# Reshaping a minibinder for ribosome-binding factor A

The target is ribosome-binding factor A from Actinomycetota.

Target sequence: MSRGDRMRRINSILKEAIAEHVADLKDPRLGFVTITGVDANPDLRTARVFFSVLGSPEEKTSSLEALTAASSKIRTEIGQEIRMKYTPALTFVVDEAIERGAHIASILHEIEIADAAAREPDSD

Starting binder: PPNYSRADLEQLAAFLYMAYLAADEDEDTGEPIVGRGSFRQQFLSYHERATPAEKRVYDRVKARVDAKFAAGAPAVAFKELVQIVKDAMQ

In silico complex, binder last:
């Protein structure tokens, strides 16, 4: 396994664990938050955690505040679950890559087809 | 099946799109796959804010996805998640 493959696996494990714990947060400042990626330093002392928010710039800011306030708690929880040399300190960063694109249009089209099928399965 | 408003359809599509953004790449096929933590985060966030019609869909989706994880799947293929949502809308 190459070093790049190892870090990709570590980042994936961290992402899934962080997403799990973020899902349990009860902070009213959180919007529609999705953890989209983790970029851990190879020394595992620090990691950037990317998230997206479907909503206004205000919702992005309030979500960042909530996640930042919870970062130490999430780090502690992750350290109890995952065996690593170090449990990285977490810095949450807004993922600005959310855009209208072919994927969202294609998904909406599929949902529209499913809705139409549910209403008139044998029309015309 | 319930009547889905345009807003309901947009929220279901948003659920899937954000799950796509959270997906990893399957090491063997390159296809997007959604892990248990990422799915749970999406489910709880969207279910909490859902209309009754959307909640019916999310509950049925969760039942099917949870069954796949219980059977030992390490992740759910994104294409499967899309189909599970479409089936749950019926």
């Amino acid at each position: 396994m190459s070093r790049g493959d190892r870090m990709r696996r570590i980042n994936s494990i961290l992402k899934e664990a962080i997403a799990e714990h973020v899902a349990d947060l009860k902070d009213p400042r959180l919007g529609f938050v999705t953890i989209t990626g983790v970029d851990a330093n190879p020394d595992l002392r620090t990691a950037r955690v990317f998230f997206s928010v479907l909503g206004s710039p205000e919702e992005k800011t309030s979500s960042l505040e909530a996640l930042t306030a919870a970062s130490s708690k999430i780090r502690t929880e992750i350290g109890q679950e995952i065996r690593m040399k170090y449990t990285p300190a977490l810095t949450f960063v807004v993922d600005e890559a959310i855009e209208r694109g072919a994927h969202i249009a294609s998904i909406l089209h599929e949902i529209e087809i499913a809705d139409a099928a549910a209403r008139e399965p044998d029309s015309d | 099946p319930p009547n889905y408003s345009r807003a309901d359809l947009e929220q279901l599509a948003a659920f899937l799109y954000m799950a796509y953004l959270a997906a990893d790449e399957d090491e063997d096929t390159g296809e997007p796959i959604v892990g248990r933590g990422s799915f749970r985060q999406q489910f709880l966030s969207y279910h909490e804010r859902a209309t009754p019609a959307e909640k019916r869909v999310y509950d049925r989706v969760k039942a099917r996805v949870d069954a796949k994880f219980a059977a030992g799947a390490p992740a759910v293929a994104f294409k499967e998640l899309v189909q599970i949502v479409k089936d749950a809308m019926q």

Every structure and outcome here comes from computation rather than measurement.

## 1. A13S

True or false: compared with the parent, meaning the best design so far, binder replacement A13S changes predicted binding very little.

Result: True. In helix 1, serine keeps alanine's contact with target Leu108 but loses Ile107. Other contacts come and go, and the starting design remains the parent.

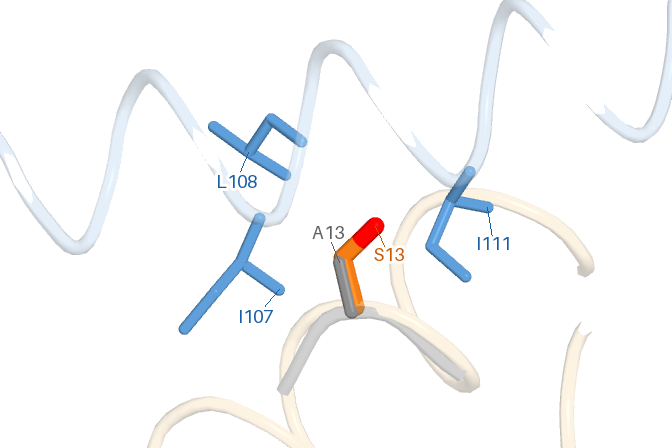
A13S, with the old side chain gray, the new one orange, and target Ile107, Leu108 and Ile111 blue. Throughout, dashed lines are the polar contacts of just the one model drawn; the text goes by what most predictions agree on, which may be fewer bonds.

## 2. S38T/Q42R

Should S38T/Q42R go into affinity maturation?

Result: No; predicted binding falls sharply. In the parent's helix 2, Ser38 hydrogen-bonds to target Glu16, and Gln42 to target Thr34. The mutant cannot be placed reliably. Bulkier side chains may disrupt those bonds, though neither replacement can be blamed individually.

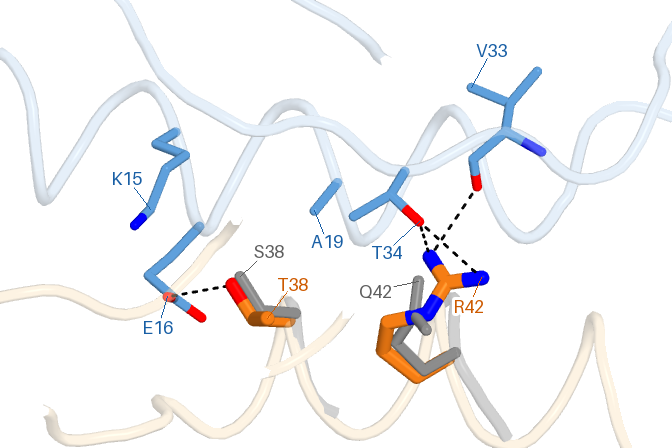
S38T/Q42R with target Lys15, Glu16 and Thr34.

## 3. R40Y

Does R40Y weaken or strengthen modelled binding?

Result: It weakens it. Binder Arg40, on helix 2, forms salt bridges with target Glu20 and Asp24. Tyrosine finds no lasting contact, suggesting that this acidic patch prefers a positive charge.

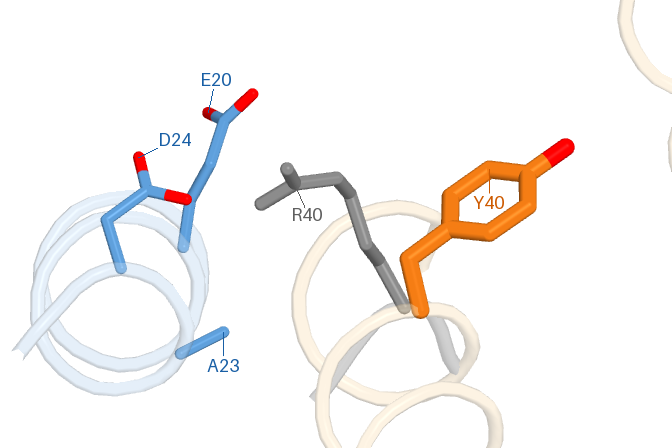
R40Y with target Glu20, Ala23 and Asp24.

## 4. E10A

Does E10A loosen or tighten the predicted grip?

Result: Neither; it is essentially unchanged. Glutamate and alanine both merely graze target Leu108 from helix 1. Binder Arg6 loses its salt bridge to target Glu112 at little apparent cost.

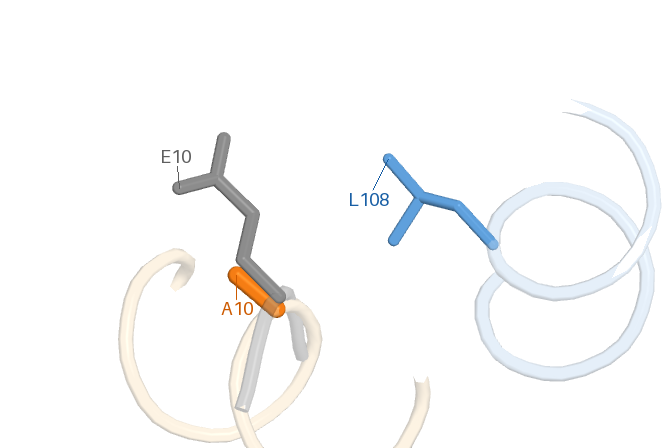
E10A with target Leu108.

## 5. R49I

How does R49I alter recognition of the target?

Result: Predicted recognition worsens. Binder Arg49 in helix 2 lies against target Phe32, whereas the mutant's placement is uncertain. Arginine's reach and flat, charged tip may suit an aromatic ring better than short, branched isoleucine.

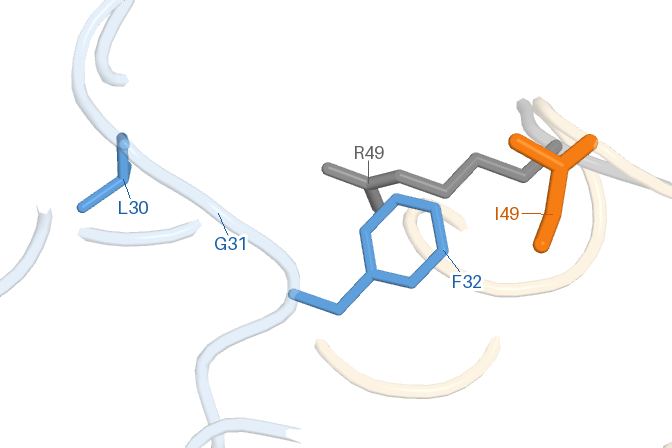
R49I with target Leu30, Gly31 and Phe32.

## 6. Y46Q/A77E

Is Y46Q/A77E predicted to be a stronger binder?

Result: No, it fares about as well. Glutamine preserves tyrosine's contact from helix 2 to target Phe32, while loop position 77 has no steady partner either way. Binder Met18 gains contact with Phe32 and its neighbours as Arg49 leaves that ring.

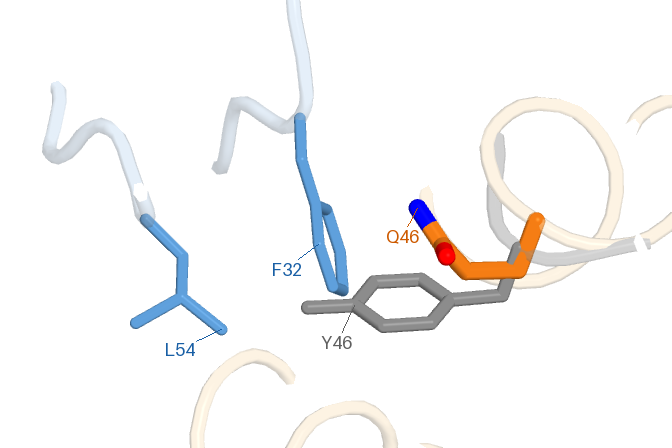
Y46Q with target Phe32 and Leu54.

## 7. P1Y/Q90F

True or false: P1Y/Q90F changes computed binding very little.

Result: True. Both ends of the parent touch target Ala118, and Gln90 hydrogen-bonds to the backbone of target Ala114. Neither aromatic replacement keeps a hold, so these terminal contacts look dispensable.

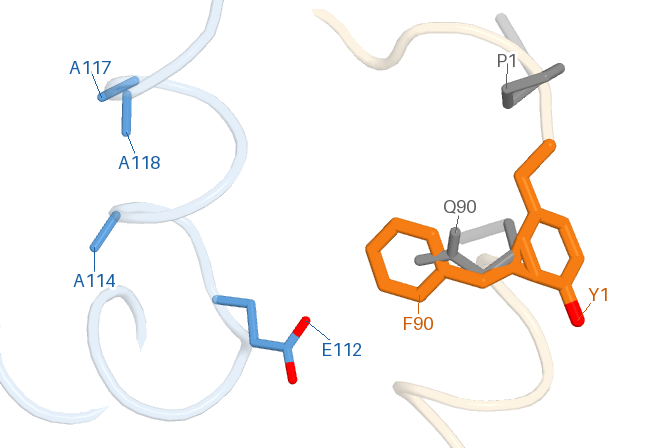
P1Y/Q90F with target Ala114 and Ala118.

## 8. Q11E

Does Q11E belong in the next maturation round?

Result: No; it is predicted to undermine binding. Gln11 in helix 1 only brushes target Phe32, and glutamate has no stable partner. That hardly explains the decline, although contacts also disappear elsewhere, including binder Arg40's salt bridge to target Glu20.

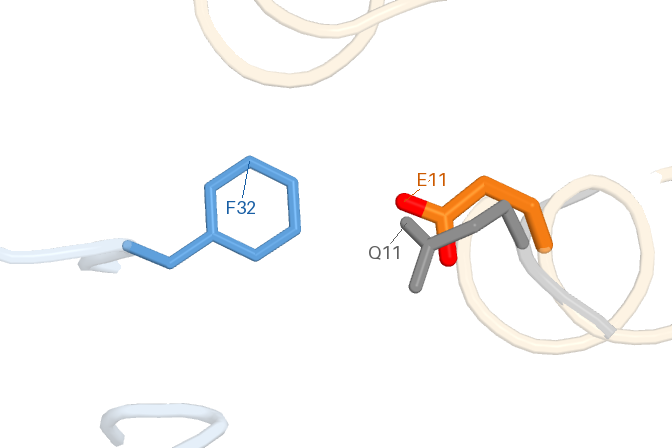
Q11E with target Phe32.

## 9. G37K

Is G37K expected to weaken or strengthen binding?

Result: It weakens it. The backbone of binder Gly37, in helix 2, hydrogen-bonds to target Glu16. With lysine, no dependable binding arrangement emerges, perhaps because this close approach leaves little room for a side chain.

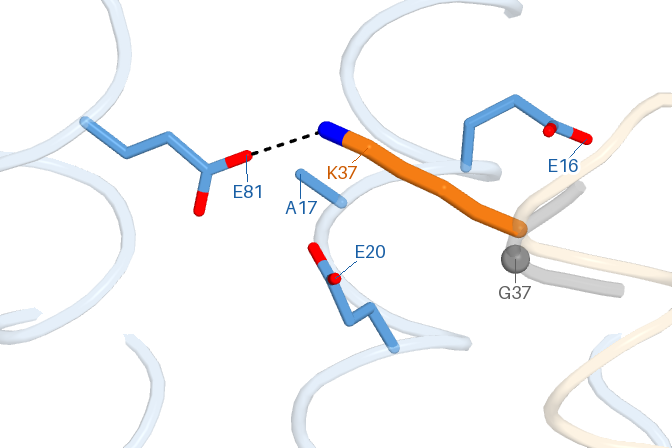
G37K with target Glu16, Ala17 and Glu20.

## 10. A13Q

What does A13Q do to the predicted grip?

Result: It strengthens it, and this mutant becomes the parent. Glutamine in helix 1 retains target Leu108 and gives up Ile107, while binder Val82 gains target Ile111. Other contacts are lost, so the reason for the gain is unclear.

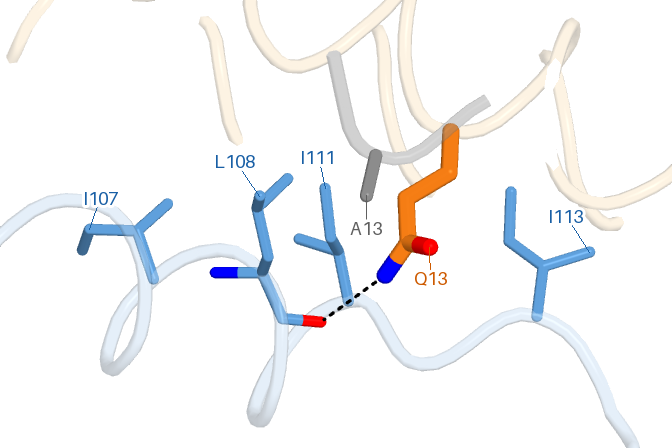
A13Q with target Ile107, Leu108 and Ile111.

## 11. Q41I

How does Q41I change target recognition?

Result: Modelled recognition becomes much worse. From helix 2, Gln41 hydrogen-bonds to the backbone of target Val33 and Ile35. Isoleucine nestles against target Val22, Ala23 and Val33, but its hydrocarbon side chain cannot make those bonds, which probably explains the loss.

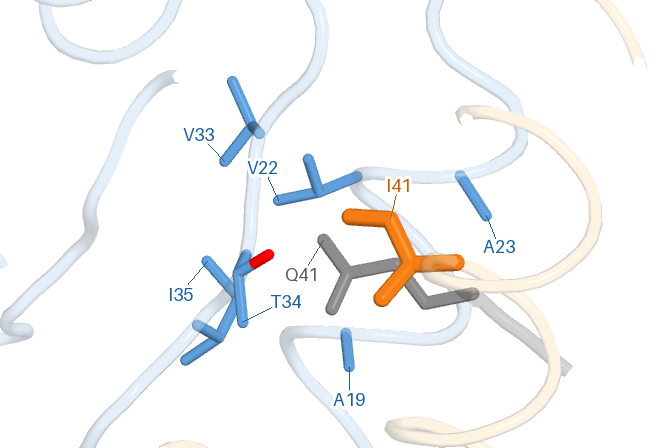
Q41I with target Val22, Ala23, Val33 and Ile35.

## 12. D24N/V85R

Does D24N/V85R make a stronger predicted binder?

Result: No, a far weaker one, with no trustworthy pose. The parent's strand residue Asp24 hydrogen-bonds to target Ser12 and pairs with Lys15, while its Val85 in helix 4 skims target Ile113. Neutralising the aspartate, introducing bulky arginine, or both could be responsible.

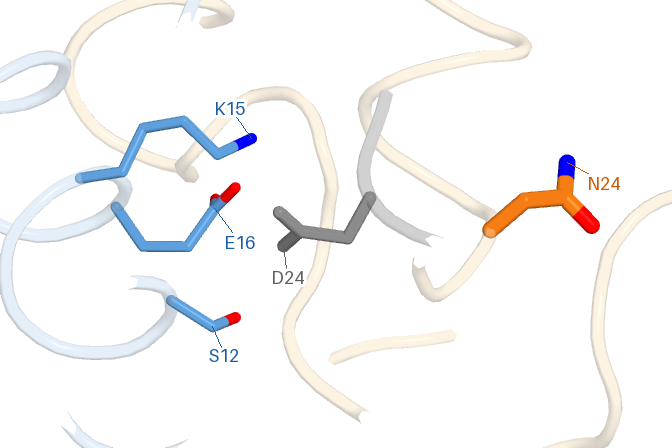
D24N laid onto the parent's pose, with target Ser12, Lys15 and Glu16.

## 13. Y17I/Q41Y

True or false: Y17I/Q41Y makes little difference to predicted binding.

Result: False; it deteriorates greatly, leaving the binder's placement unresolved. The replacements remove Tyr17, which rests against target Ile104 from helix 1, and Gln41's hydrogen-bonding amide. Losing that amide again is a plausible cause, but this pair does not isolate it.

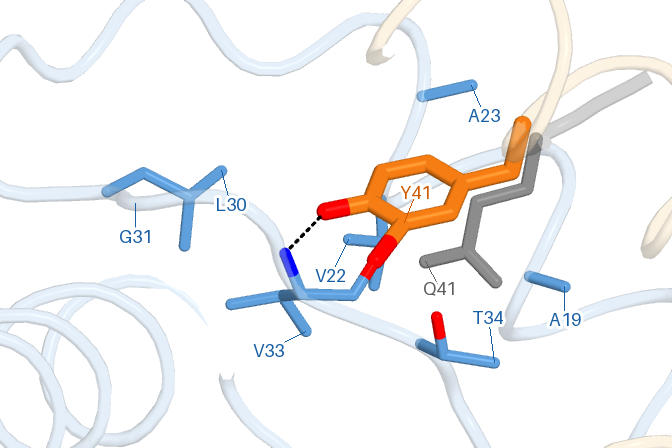
Q41Y with target Ala19, Ala23, Val33 and Thr34.

## 14. R6F/L21I

Should R6F/L21I advance to affinity maturation?

Result: No; computed binding drops steeply. In helix 1, position 6 loses its faint contact with target Arg119, while position 21 goes from grazing target Thr36 and Ile98 to leaning on Thr36. Binder Glu27 also loses its salt bridge to target Arg9. These shifts do not readily explain so large a drop.

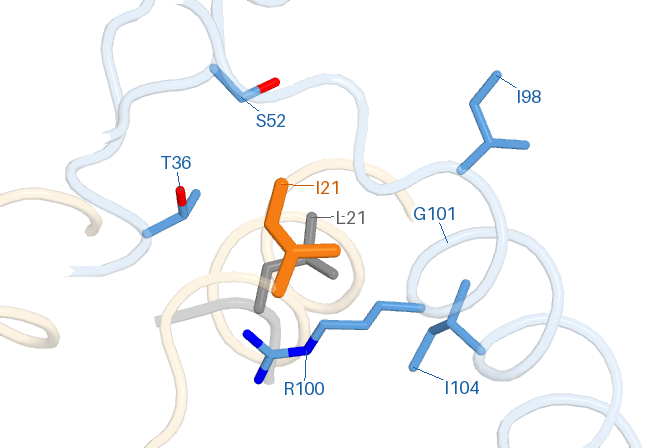
L21I with target Thr36, Ser52 and Ile98.

## 15. Q13I

Does Q13I weaken or strengthen predicted binding?

Result: It weakens it. Binder Gln13 contacts target Leu108, whereas isoleucine meets Ile113 instead. With alanine and serine about equal and glutamine ahead, a longer, flexible side chain may matter more here than hydrophobicity.

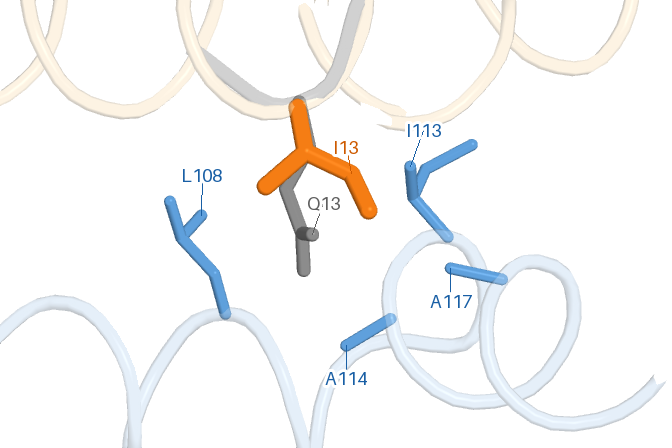
Q13I with target Leu108 and Ile113.

## 16. Y46T

Would Y46T loosen or tighten the modelled grip?

Result: Neither; it holds steady. In this parent, Tyr46 only skirts target Leu54. Threonine contacts target Phe32, and binder Met18 trades target Ser52 for Phe32. As with glutamine earlier, position 46 seems to manage without a ring.

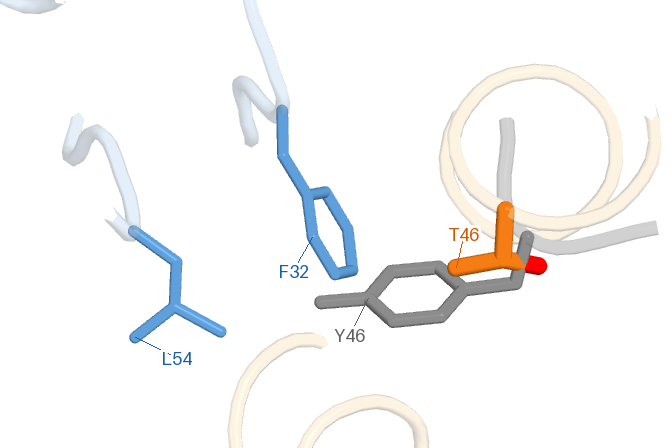
Y46T with target Phe32 and Leu54.

## 17. Y20R/L44K

How does Y20R/L44K affect recognition?

Result: Predicted recognition improves, and both replacements join the parent. In helix 1, Tyr20 lies against target His103 and Ile104; arginine instead contacts Ile107 and forms a salt bridge with Glu110.

In helix 2, Leu44 scarcely reaches target Ala23 and Asp24, while lysine hydrogen-bonds to the former's backbone and pairs with the latter's charge. Matching positive side chains to acidic residues probably helps, though their separate contributions are unknown.

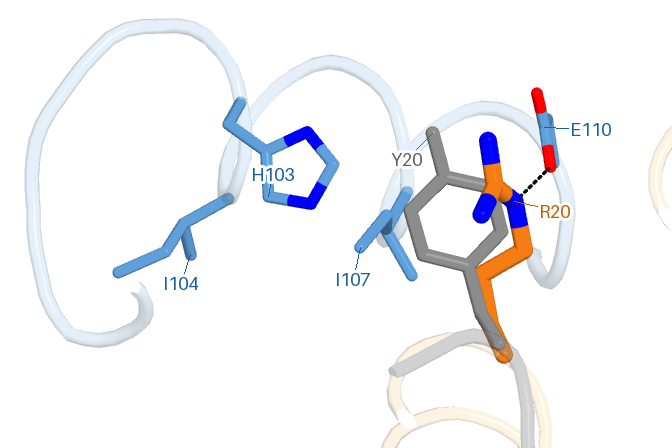
Y20R with target His103, Ile104, Ile107 and Glu110.

## 18. M18A

Is M18A expected to be a stronger binder?

Result: Yes, stronger, and it is carried forward. Met18 in helix 1 presses against target Thr34 and Ser52, whereas alanine only just reaches Thr34. Meanwhile, binder Gln13 gains target Ile111, and binder Arg36 forms a salt bridge with target Glu20. Removing bulk may let the surrounding interface settle better.

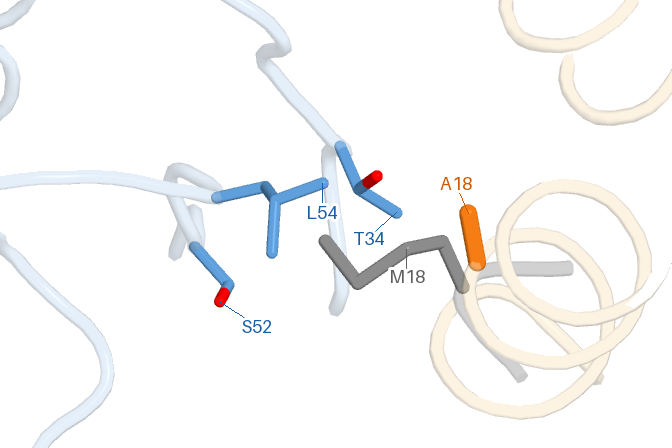
M18A with target Thr34, Ser52 and Leu54.

## What this target wants

The best design carries A13Q/M18A/Y20R/L44K. It is predicted to bind far better than the starting design, with a confidently modelled interface.

Final binder: PPNYSRADLEQLQAFLYAARLAADEDEDTGEPIVGRGSFRQQFKSYHERATPAEKRVYDRVKARVDAKFAAGAPAVAFKELVQIVKDAMQ

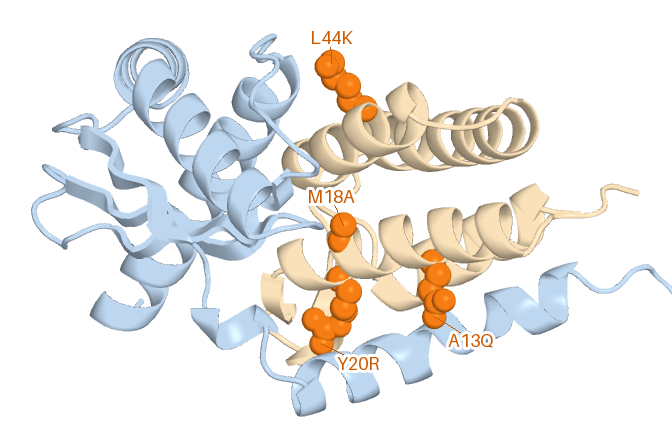
The final complex, with the target pale blue, the binder pale orange, and side chains changed from the start as orange spheres.

The predictions favor a polar core of contacts from binder helix 2. Keep Gln41's amide against the backbone of target Val33 and Ile35, and keep glycine at 37. Binder Ser38, Gln42 and strand residue Asp24 also look worth preserving for their bonds to target Glu16, Thr34 and Lys15 respectively, although that evidence comes from paired replacements.

They also favor positive side chains near target acids: binder Arg36 and Arg40 at Glu20, and binder Arg20 at Glu110. Binder Lys44 is less clear-cut. In the final model it keeps its bond to target Ala23, but lacks the salt bridge and sits near the like-charged target Lys26.

Along helix 1, binder Gln13, Leu16, Tyr17 and Leu21 cover the target's hydrophobic Ile98, Ile104, Ile107 and Ile111. Here the models prefer flexible glutamine at 13 and small alanine at 18. Position 46 and the chain ends appear tolerant. The replacements the predictions say to avoid include glutamate at 11, lysine at 37, and hydrophobic substitutes for Gln13, Arg40, Gln41 or Arg49.